# Side-chain replacements in a minibinder against a Cellia nuclear receptor domain

A binder for this site had to fit a surface crowded with charges of both signs, where any ion pair competes with water. The target, a nuclear receptor domain-containing protein from Cellia, presented arginine-rich helices beside loops bearing acidic, basic and nonpolar side chains.

Target sequence: MSIPVQGSEVAKPGLIWVDPIDSDSLLDIPCKVCGDRSSGKHYGIYSCDGCSGFFKRSIHRNRVYTCKAAGELKGRCPVDKTHRNQCRACRLSKCFQSAMNKDGK

Starting sequence of the 94-residue helical minibinder: GLSEEEIRRILRRIEELKRRIRETFELIKRNIANPELYERYMRNQDDNISDAEQEENPEYALEIYEEQERLLERMYRRVLEEKERREREERRRQ

Folding the sequences together gives this model.
């Protein structure tokens, strides 16, 4: 592998279209990252559109996030459907811990 | 990097987009038939907005807000089409 092109070229953010009318895409299987209802397998795990989109954007831009929590919470911020946006570092870490990967089907 | 003028222009554009995004959310909320689908959709959109608000690169933040606005406009049109379909069916039953 050559050294990747470091974020110098900016890809579109890759926001995910979710049809507001079509409920058939929702499963009773929880997102392995945050527990919201999944819309299927994304990047190798059952995940919601929010977490799959977040992972996609993070990987495409080679994002590195820093957890800003203090003390015991550092690296341990809650990642559930109501808190998943509070710490991008912990959310991405949990994506990887849940076996999300760019080669997953 | 970006000049001071370019940054100010981007920030003004972002504020305009945030206003339009909020207005479109309200329109969707008033017209969508299924509140559960609205709440799911809102959580996904909150993800995008939160990501943009935490972004230190103003050009990338702007790109997120612009794409968010386009997605919401598409969503609003879809919601209106479904509402009109429901209303036509109701009129036929009368």
């Amino acid at each position: 592998m050559s050294i990747p092109v470091q974020g110098s070229e900016v890809a579109k953010p890759g926001l995910i279209w979710v049809d507001p009318i079509d409920s058939d895409s929702l499963l009773d299987i929880p997102c392995k990252v945050c527990g919201d209802r999944s819309s299927g397998k994304h990047y190798g795990i059952y995940s919601c559109d929010g977490c799959s989109g977040f992972f996609k954007r993070s990987i495409h831009r080679n994002r590195v996030y820093t957890c800003k929590a203090a003390g015991e919470l550092k690296g341990r911020c809650p990642v559930d459907k109501t808190h998943r946006n509070q710490c991008r570092a912990c959310r991405l870490s949990k994506c990887f811990q849940s076996a999300m990967n760019k080669d997953g089907k | 990097g970006l000049s001071e003028e370019e940054i100010r222009r981007i920030l003004r554009r972002i504020e305009e987009l945030k206003r339009r995004i909020r207005e479109t959310f309200e329109l969707i909320k008033r017209n969508i038939a299924n509140p559960e689908l609205y709440e799911r959709y809102m959580r996904n959109q909150d993800d995008n907005i939160s990501d943009a608000e935490q972004e230190e690169n103003p050009e990338y933040a702007l790109e997120i807000y612009e794409e968010q606005e386009r997605l919401l406009e598409r969503m609003y049109r879809r919601v209106l089409e479904e509402k009109e379909r429901r209303e036509r069916e109701e009129r036929r039953r009368q």

All structures and changes in binding described here were computed, and none was confirmed by measurement. Each variant was made from, and compared with, the best design up to that point, termed the parent sequence.

## 1. E55R

Binder Glu55, in the loop after helix 2, formed salt bridges with target Arg63 and Arg88. The prediction was that, should E55R be made, recognition of the target would deteriorate sharply. No reliable bound structure emerged, and the variant was dropped. Reversing the charge probably turned attraction to these arginines into repulsion.

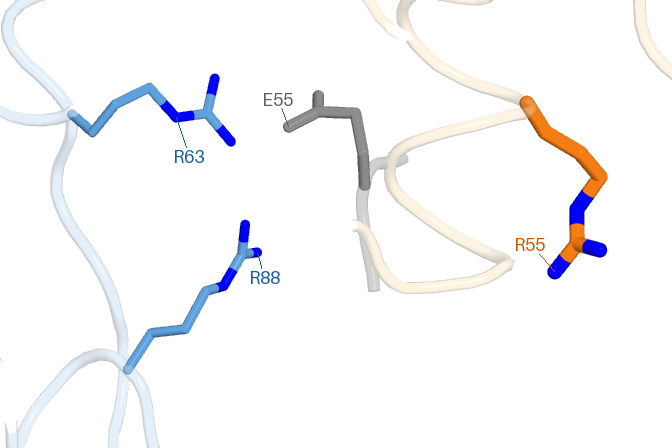
E55R beside target Arg63 and Arg88, with the old side chain in gray, the new one in orange and target residues in blue. In every panel, a dashed line is a polar contact in that particular model; the text follows the consensus of the predictions, so the two can differ.

## 2. E63V+I64N+V79W

In binder helix 3, Glu63 grazed target Pro13, Ile64 had no persistent partner, and Val79 rested against target Pro20. Once these replacements were combined, binding was expected to fall far below that of the parent sequence, which was retained. The binder could not be placed with confidence. Asparagine's poor helix propensity or tryptophan's bulk may have contributed, but the effects were not separable.

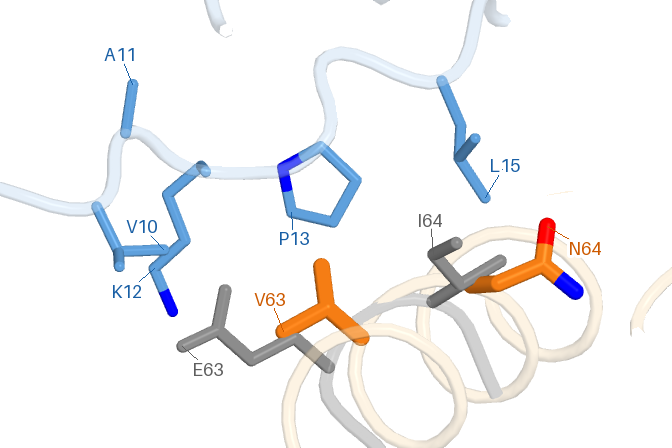
E63V+I64N, overlaid on the earlier complex, near target Val10, Ala11, Lys12, Pro13 and Leu15.

## 3. E55N

A shorter, neutral amide replaced binder Glu55, the partner of target Arg63 and Arg88. Per the model, E55N probably lowered affinity for the target, and it was not kept. The bound arrangement was uncertain. Asparagine can form hydrogen bonds but not ion pairs, and the milder loss than with arginine suggested that removing this charge cost less than reversing it.

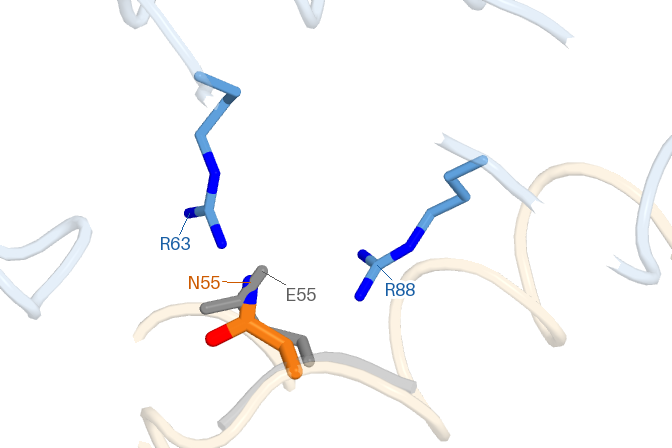
E55N beside target Arg63 and Arg88.

## 4. E67M

Binder Glu67, in helix 3, made only marginal contact with target Leu15. The predicted outcome of E67M was a less stable complex, so the parent sequence stood. Methionine lay against Leu15, while binder Ser50 lost its hydrogen bond to the backbone of target Asn85. The added nonpolar contact may not have offset this disturbance elsewhere.

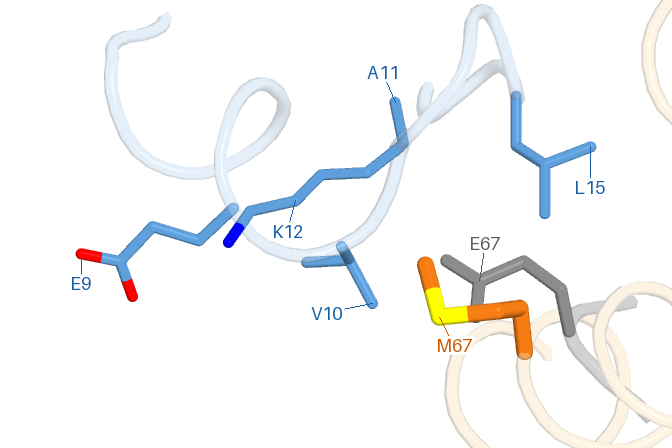
E67M near target Glu9, Val10, Ala11, Lys12 and Leu15.

## 5. I32W

Binder Ile32, in the loop before helix 2, brushed target Pro20. In our computational screen, I32W was predicted to leave binding essentially unchanged, and it was not adopted. Tryptophan met target Ile21, and new hydrogen bonds linked binder Arg40 to the backbone of target Arg37 and binder Asn44 to target Arg84. These additions brought no evident benefit.

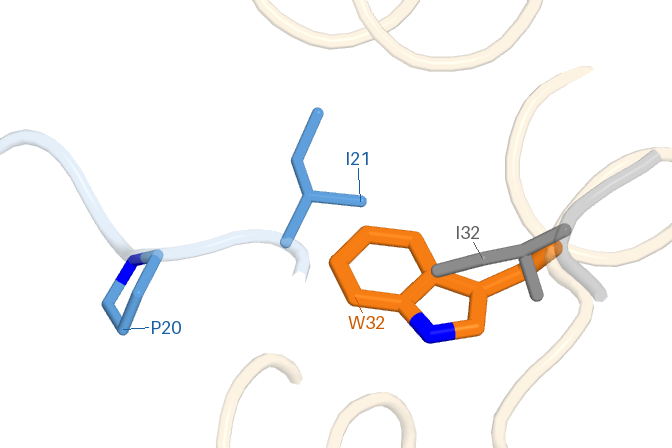
I32W beside target Pro20 and Ile21.

## 6. E81A

Binder Glu81, in helix 3, had no sustained contact with the target. Should E81A be made, the model indicated, recognition would improve, and this variant became the parent sequence. Alanine had no target partner either, but the binder shifted, bringing its Tyr60 against target Arg63 and parting its Leu71 from target Trp17. The contacts offered no clear explanation, although alanine may have stabilized the helix.

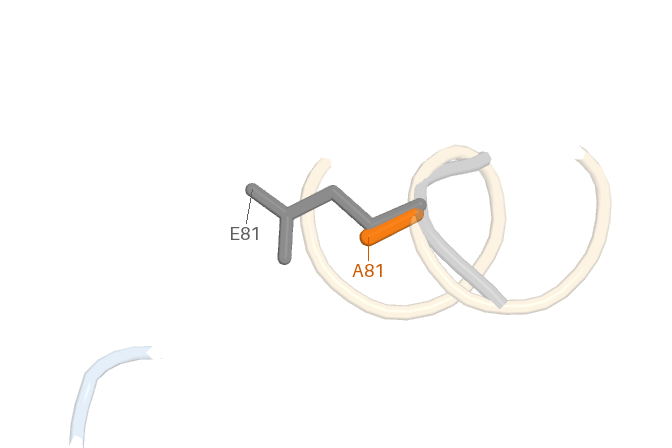
E81A, with the earlier binder overlaid on the new complex and no target residue near enough to be drawn.

## 7. D51I

Binder Asp51, in helix 2, formed salt bridges with target Arg57 and Arg88. Once D51I was introduced, binding was expected to decrease greatly relative to the parent sequence. The variant gave no dependable complex and was discarded. A branched hydrocarbon probably left these arginines without a countercharge.

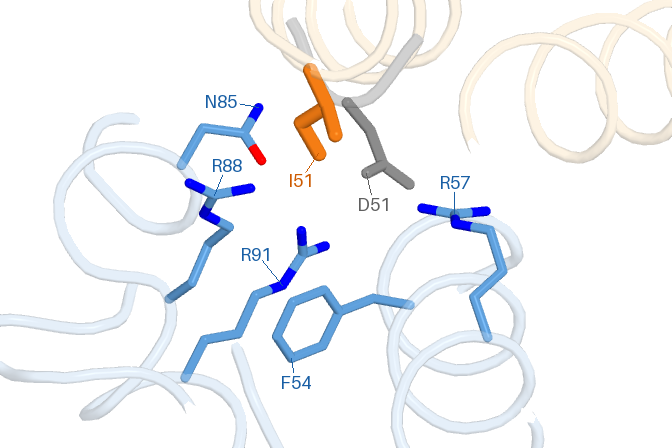
D51I among target Phe54, Arg57, Asn85, Arg88 and Arg91.

## 8. D47E

One helical turn away, binder Asp47 paired with target Arg84 and Arg91. Per the model, D47E probably lowered affinity severely, and aspartate was retained. No trustworthy placement of the binder was obtained. Because glutamate preserves the charge and adds only a methylene group, the result suggested that the exact position of this carboxylate mattered.

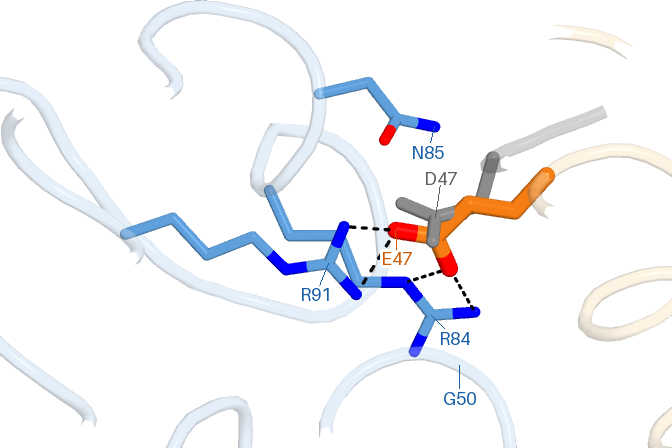
D47E among target Gly50, Arg84, Asn85 and Arg91.

## 9. R9E+R43D

Binder Arg9, in helix 1, had no regular target partner. Binder Arg43, in helix 2, paired with target Asp36 while lying against the like-charged target Lys81. The computed outcome of R9E+R43D was a strongly destabilized complex, and neither replacement was kept.

The binder moved, and its Asp43 formed a salt bridge with Lys81, while Glu9 remained unengaged. Losing the Asp36 pairing and placing an acid nearby may have outweighed the new bridge, although an effect of R9E could not be excluded.

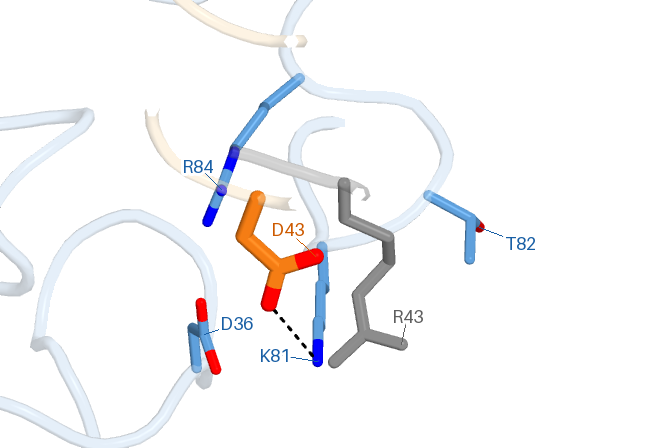
R43D near target Asp36, Lys81, Thr82 and Arg84.

## 10. S50A+E55D

Binder Ser50, in helix 2, touched target Asn85 and hydrogen-bonded to its backbone, while binder Glu55 paired with target Arg63 and Arg88. In our screen, S50A+E55D was predicted to strengthen binding, and both replacements joined E81A in the parent sequence.

Ala50 stayed against Asn85 without the hydrogen bond, and Asp55 preserved the salt bridges. The binder resettled, with its Leu37 gaining contact with target Pro20, Ile21 and Ser23. Either the shorter acid or the helix-favoring alanine could have helped. Unlike arginine and asparagine, aspartate maintained the negative charge at position 55.

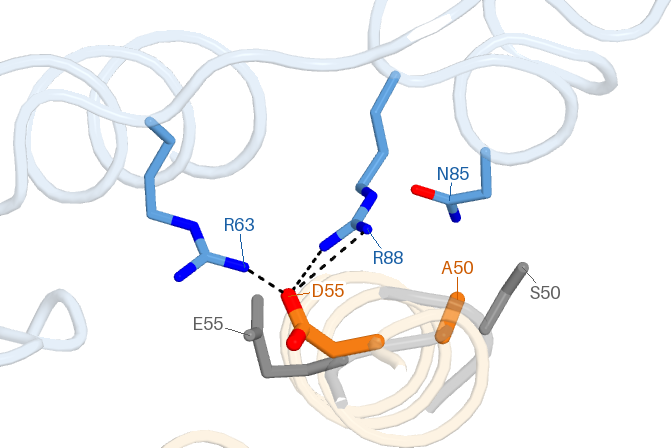
S50A+E55D beside target Arg63, Asn85 and Arg88.

## 11. E67S

Binder Glu67 now rested against target Leu15. Should E67S be made, recognition was predicted to continue largely unaltered, so glutamate stayed. Serine maintained the Leu15 contact, and binder Tyr41 gained one with target Pro20. The charge thus seemed dispensable at this stage, and its removal alone was unlikely to explain the earlier methionine result.

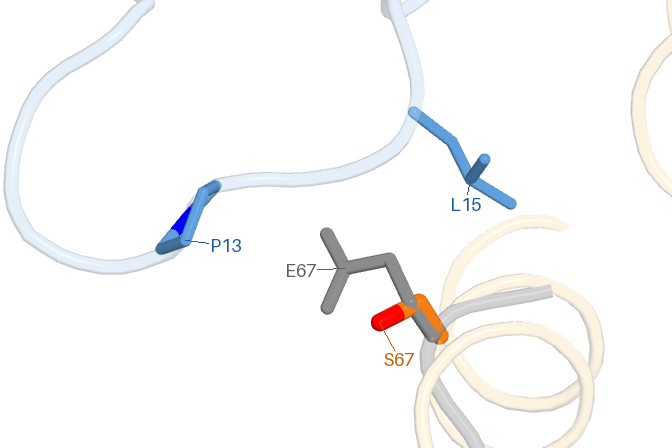
E67S beside target Pro13 and Leu15.

## 12. L37P+D51Q

In binder helix 2, Leu37 lay against target Pro20, Ile21 and Ser23. Binder Asp51 paired with target Arg57 and Arg88, and its backbone hydrogen-bonded to the latter. Once L37P+D51Q was considered, binding was expected to drop steeply relative to the parent sequence. The complex was poorly defined, and the variant was set aside. Proline could have distorted the helix, and glutamine removed the charge, as isoleucine had. Either might have sufficed.

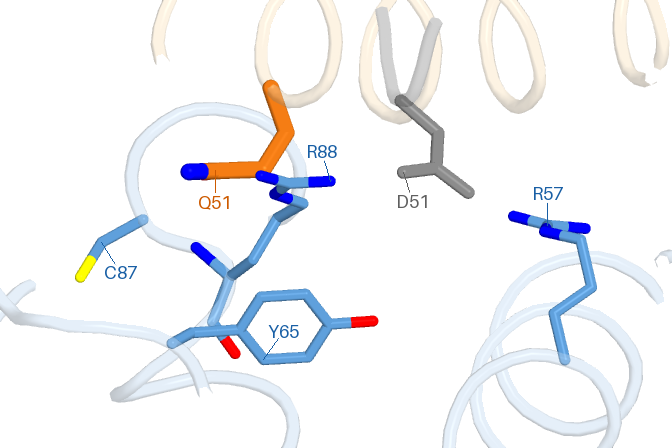
D51Q, overlaid on the earlier complex, near target Arg57, Tyr65, Cys87 and Arg88.

## 13. L72A+M75R

In binder helix 3, Leu72 made no lasting target contact, and Met75 touched target Trp17 and Pro20. Per the model, L72A+M75R probably boosted affinity, and both replacements were carried forward.

Arg75 formed salt bridges with target Asp22 and Asp49 in a rearranged complex. Binder Leu37 left its earlier partners for target Asp24 and Leu26, and binder Arg40 gained a hydrogen bond to the backbone of target Ser23. Pairing a long cationic side chain with this acidic patch was a plausible source of the gain, although L72A may have shared in it.

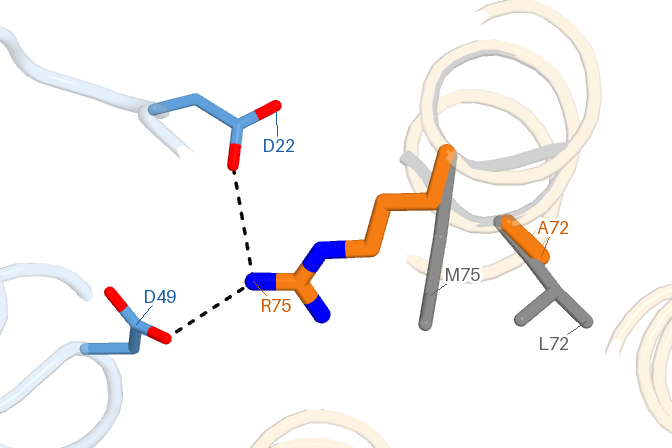
L72A+M75R near target Asp22 and Asp49, with the earlier binder overlaid on the new complex.

## 14. D51E+I64M+R74F

Binder Asp51 paired with target Arg57 and Arg88. In binder helix 3, Ile64 now touched target Arg57, and Arg74 paired with target Asp22. The modelled outcome of D51E+I64M+R74F was a complex of about the same stability, and the parent sequence was retained.

Glu51 kept the bridge to Arg57, lost that to Arg88 and reached target Phe54. Met64 stayed on Arg57, Phe74 lay against target Val18 and Asp22, and binder Arg40 gained a salt bridge with Asp22. Gains and losses may have cancelled, but position 51 appeared to tolerate a longer acid in this combination.

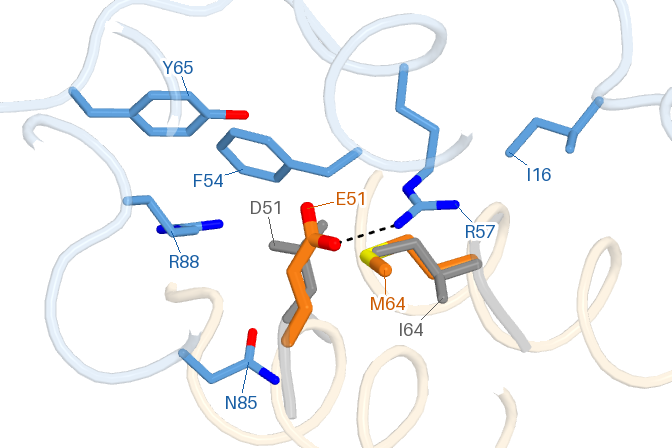
D51E+I64M near target Ile16, Phe54, Arg57, Tyr65, Asn85 and Arg88, with the earlier binder overlaid on the new complex.

## 15. E69L

Binder Glu69, in helix 3, did not consistently touch the target. In our computational screen, E69L was predicted to weaken binding greatly, and it was rejected. Leucine also lacked a partner, and binder Asp55 lost its close packing with target Arg88. This small change in contacts did not account for so large an effect.

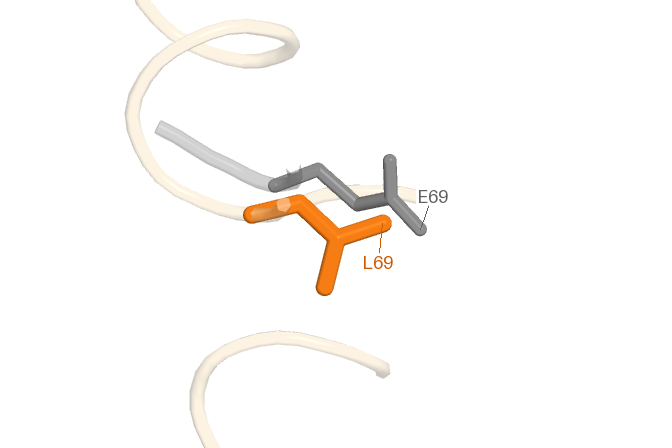
E69L, with no target residue near enough to be drawn.

## 16. N31D+L71D+R75M

Binder Asn31, in helix 1, had no stable target contact. In binder helix 3, Leu71 touched target Asp22, and Arg75 paired with target Asp22 and Asp49. Should these replacements be made together, recognition was expected to deteriorate markedly, and none was kept.

The binder shifted, leaving its Met75 against target Ile21 and its Asp31 and Asp71 without partners. New hydrogen bonds from binder Asn44 to target Gly50 and Arg84 apparently did not compensate. Removing a cation and adding an acid near the acidic patch probably both hurt, though neither effect was isolated.

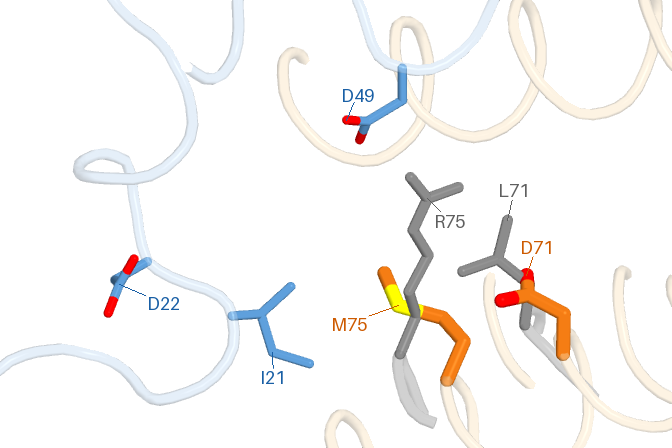
L71D+R75M near target Ile21, Asp22 and Asp49.

## 17. N48F+Y60F+Q68I

Binder Asn48, in helix 2, hydrogen-bonded to target Arg57. In binder helix 3, Tyr60 lay against target Arg63, and Gln68 had no persistent partner. Once N48F+Y60F+Q68I was considered, binding was expected to increase relative to the parent sequence, and the variant was adopted.

Phe48 covered target Gly50, Gly53 and Arg57, Phe60 contacted target Arg61 and Arg63, and Ile68 remained unengaged. Glycines leave a helix surface open to a flat aromatic ring, which offered a possible explanation, but the gain could be assigned only to the combination.

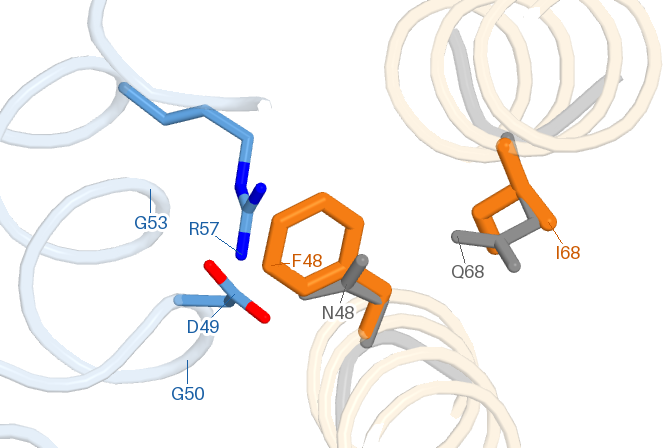
N48F+Q68I near target Asp49, Gly50, Gly53 and Arg57.

## The resulting design and the preferences of the site

The best design carried N48F+S50A+E55D+Y60F+Q68I+L72A+M75R+E81A. It was predicted to bind far better than the starting design, and its interface was modelled with confidence.

Final sequence: GLSEEEIRRILRRIEELKRRIRETFELIKRNIANPELYERYMRNQDDFIADAEQDENPEFALEIYEEIERLAERRYRRVLAEKERREREERRRQ

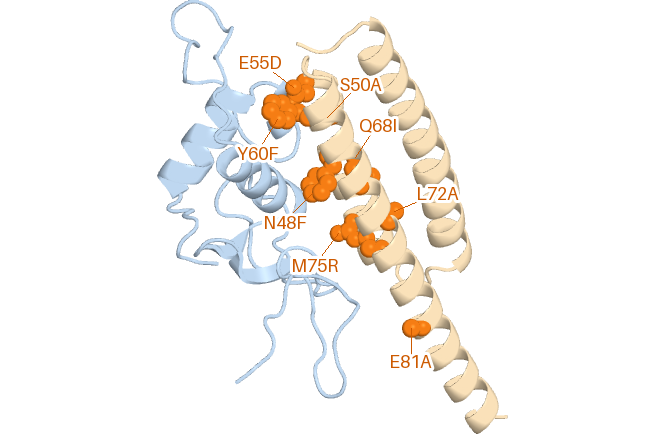
The whole final complex, with the target in pale blue, the binder in pale orange and side chains that differ from the start as orange spheres.

The predictions chiefly favored acids at binder positions 47, 51 and 55, facing target Arg57, Arg63, Arg84, Arg88 and Arg91. Position 47 preferred aspartate to glutamate, whereas 51 and 55 accommodated either in the combinations tried. Opposite the target's acids, the favored design placed arginines: binder Arg43 at target Asp36, and binder Arg40, Arg74, Arg75 and Arg78 along target Asp19, Asp22, Asp24 and Asp49. Nonpolar packing came from binder Leu37 on the acidic loop, Phe48 over the helical glycines and Phe60 against target Arg61 and Arg63. Support for these basic and nonpolar residues came only from combined replacements or modelled contacts.

The predictions argued against neutralizing or reversing the central acids and, less directly, against acids at binder positions 43 and 71 or proline within helix 2. Outside the interface, they favored alanine at binder position 81 and disfavored leucine in place of Glu69.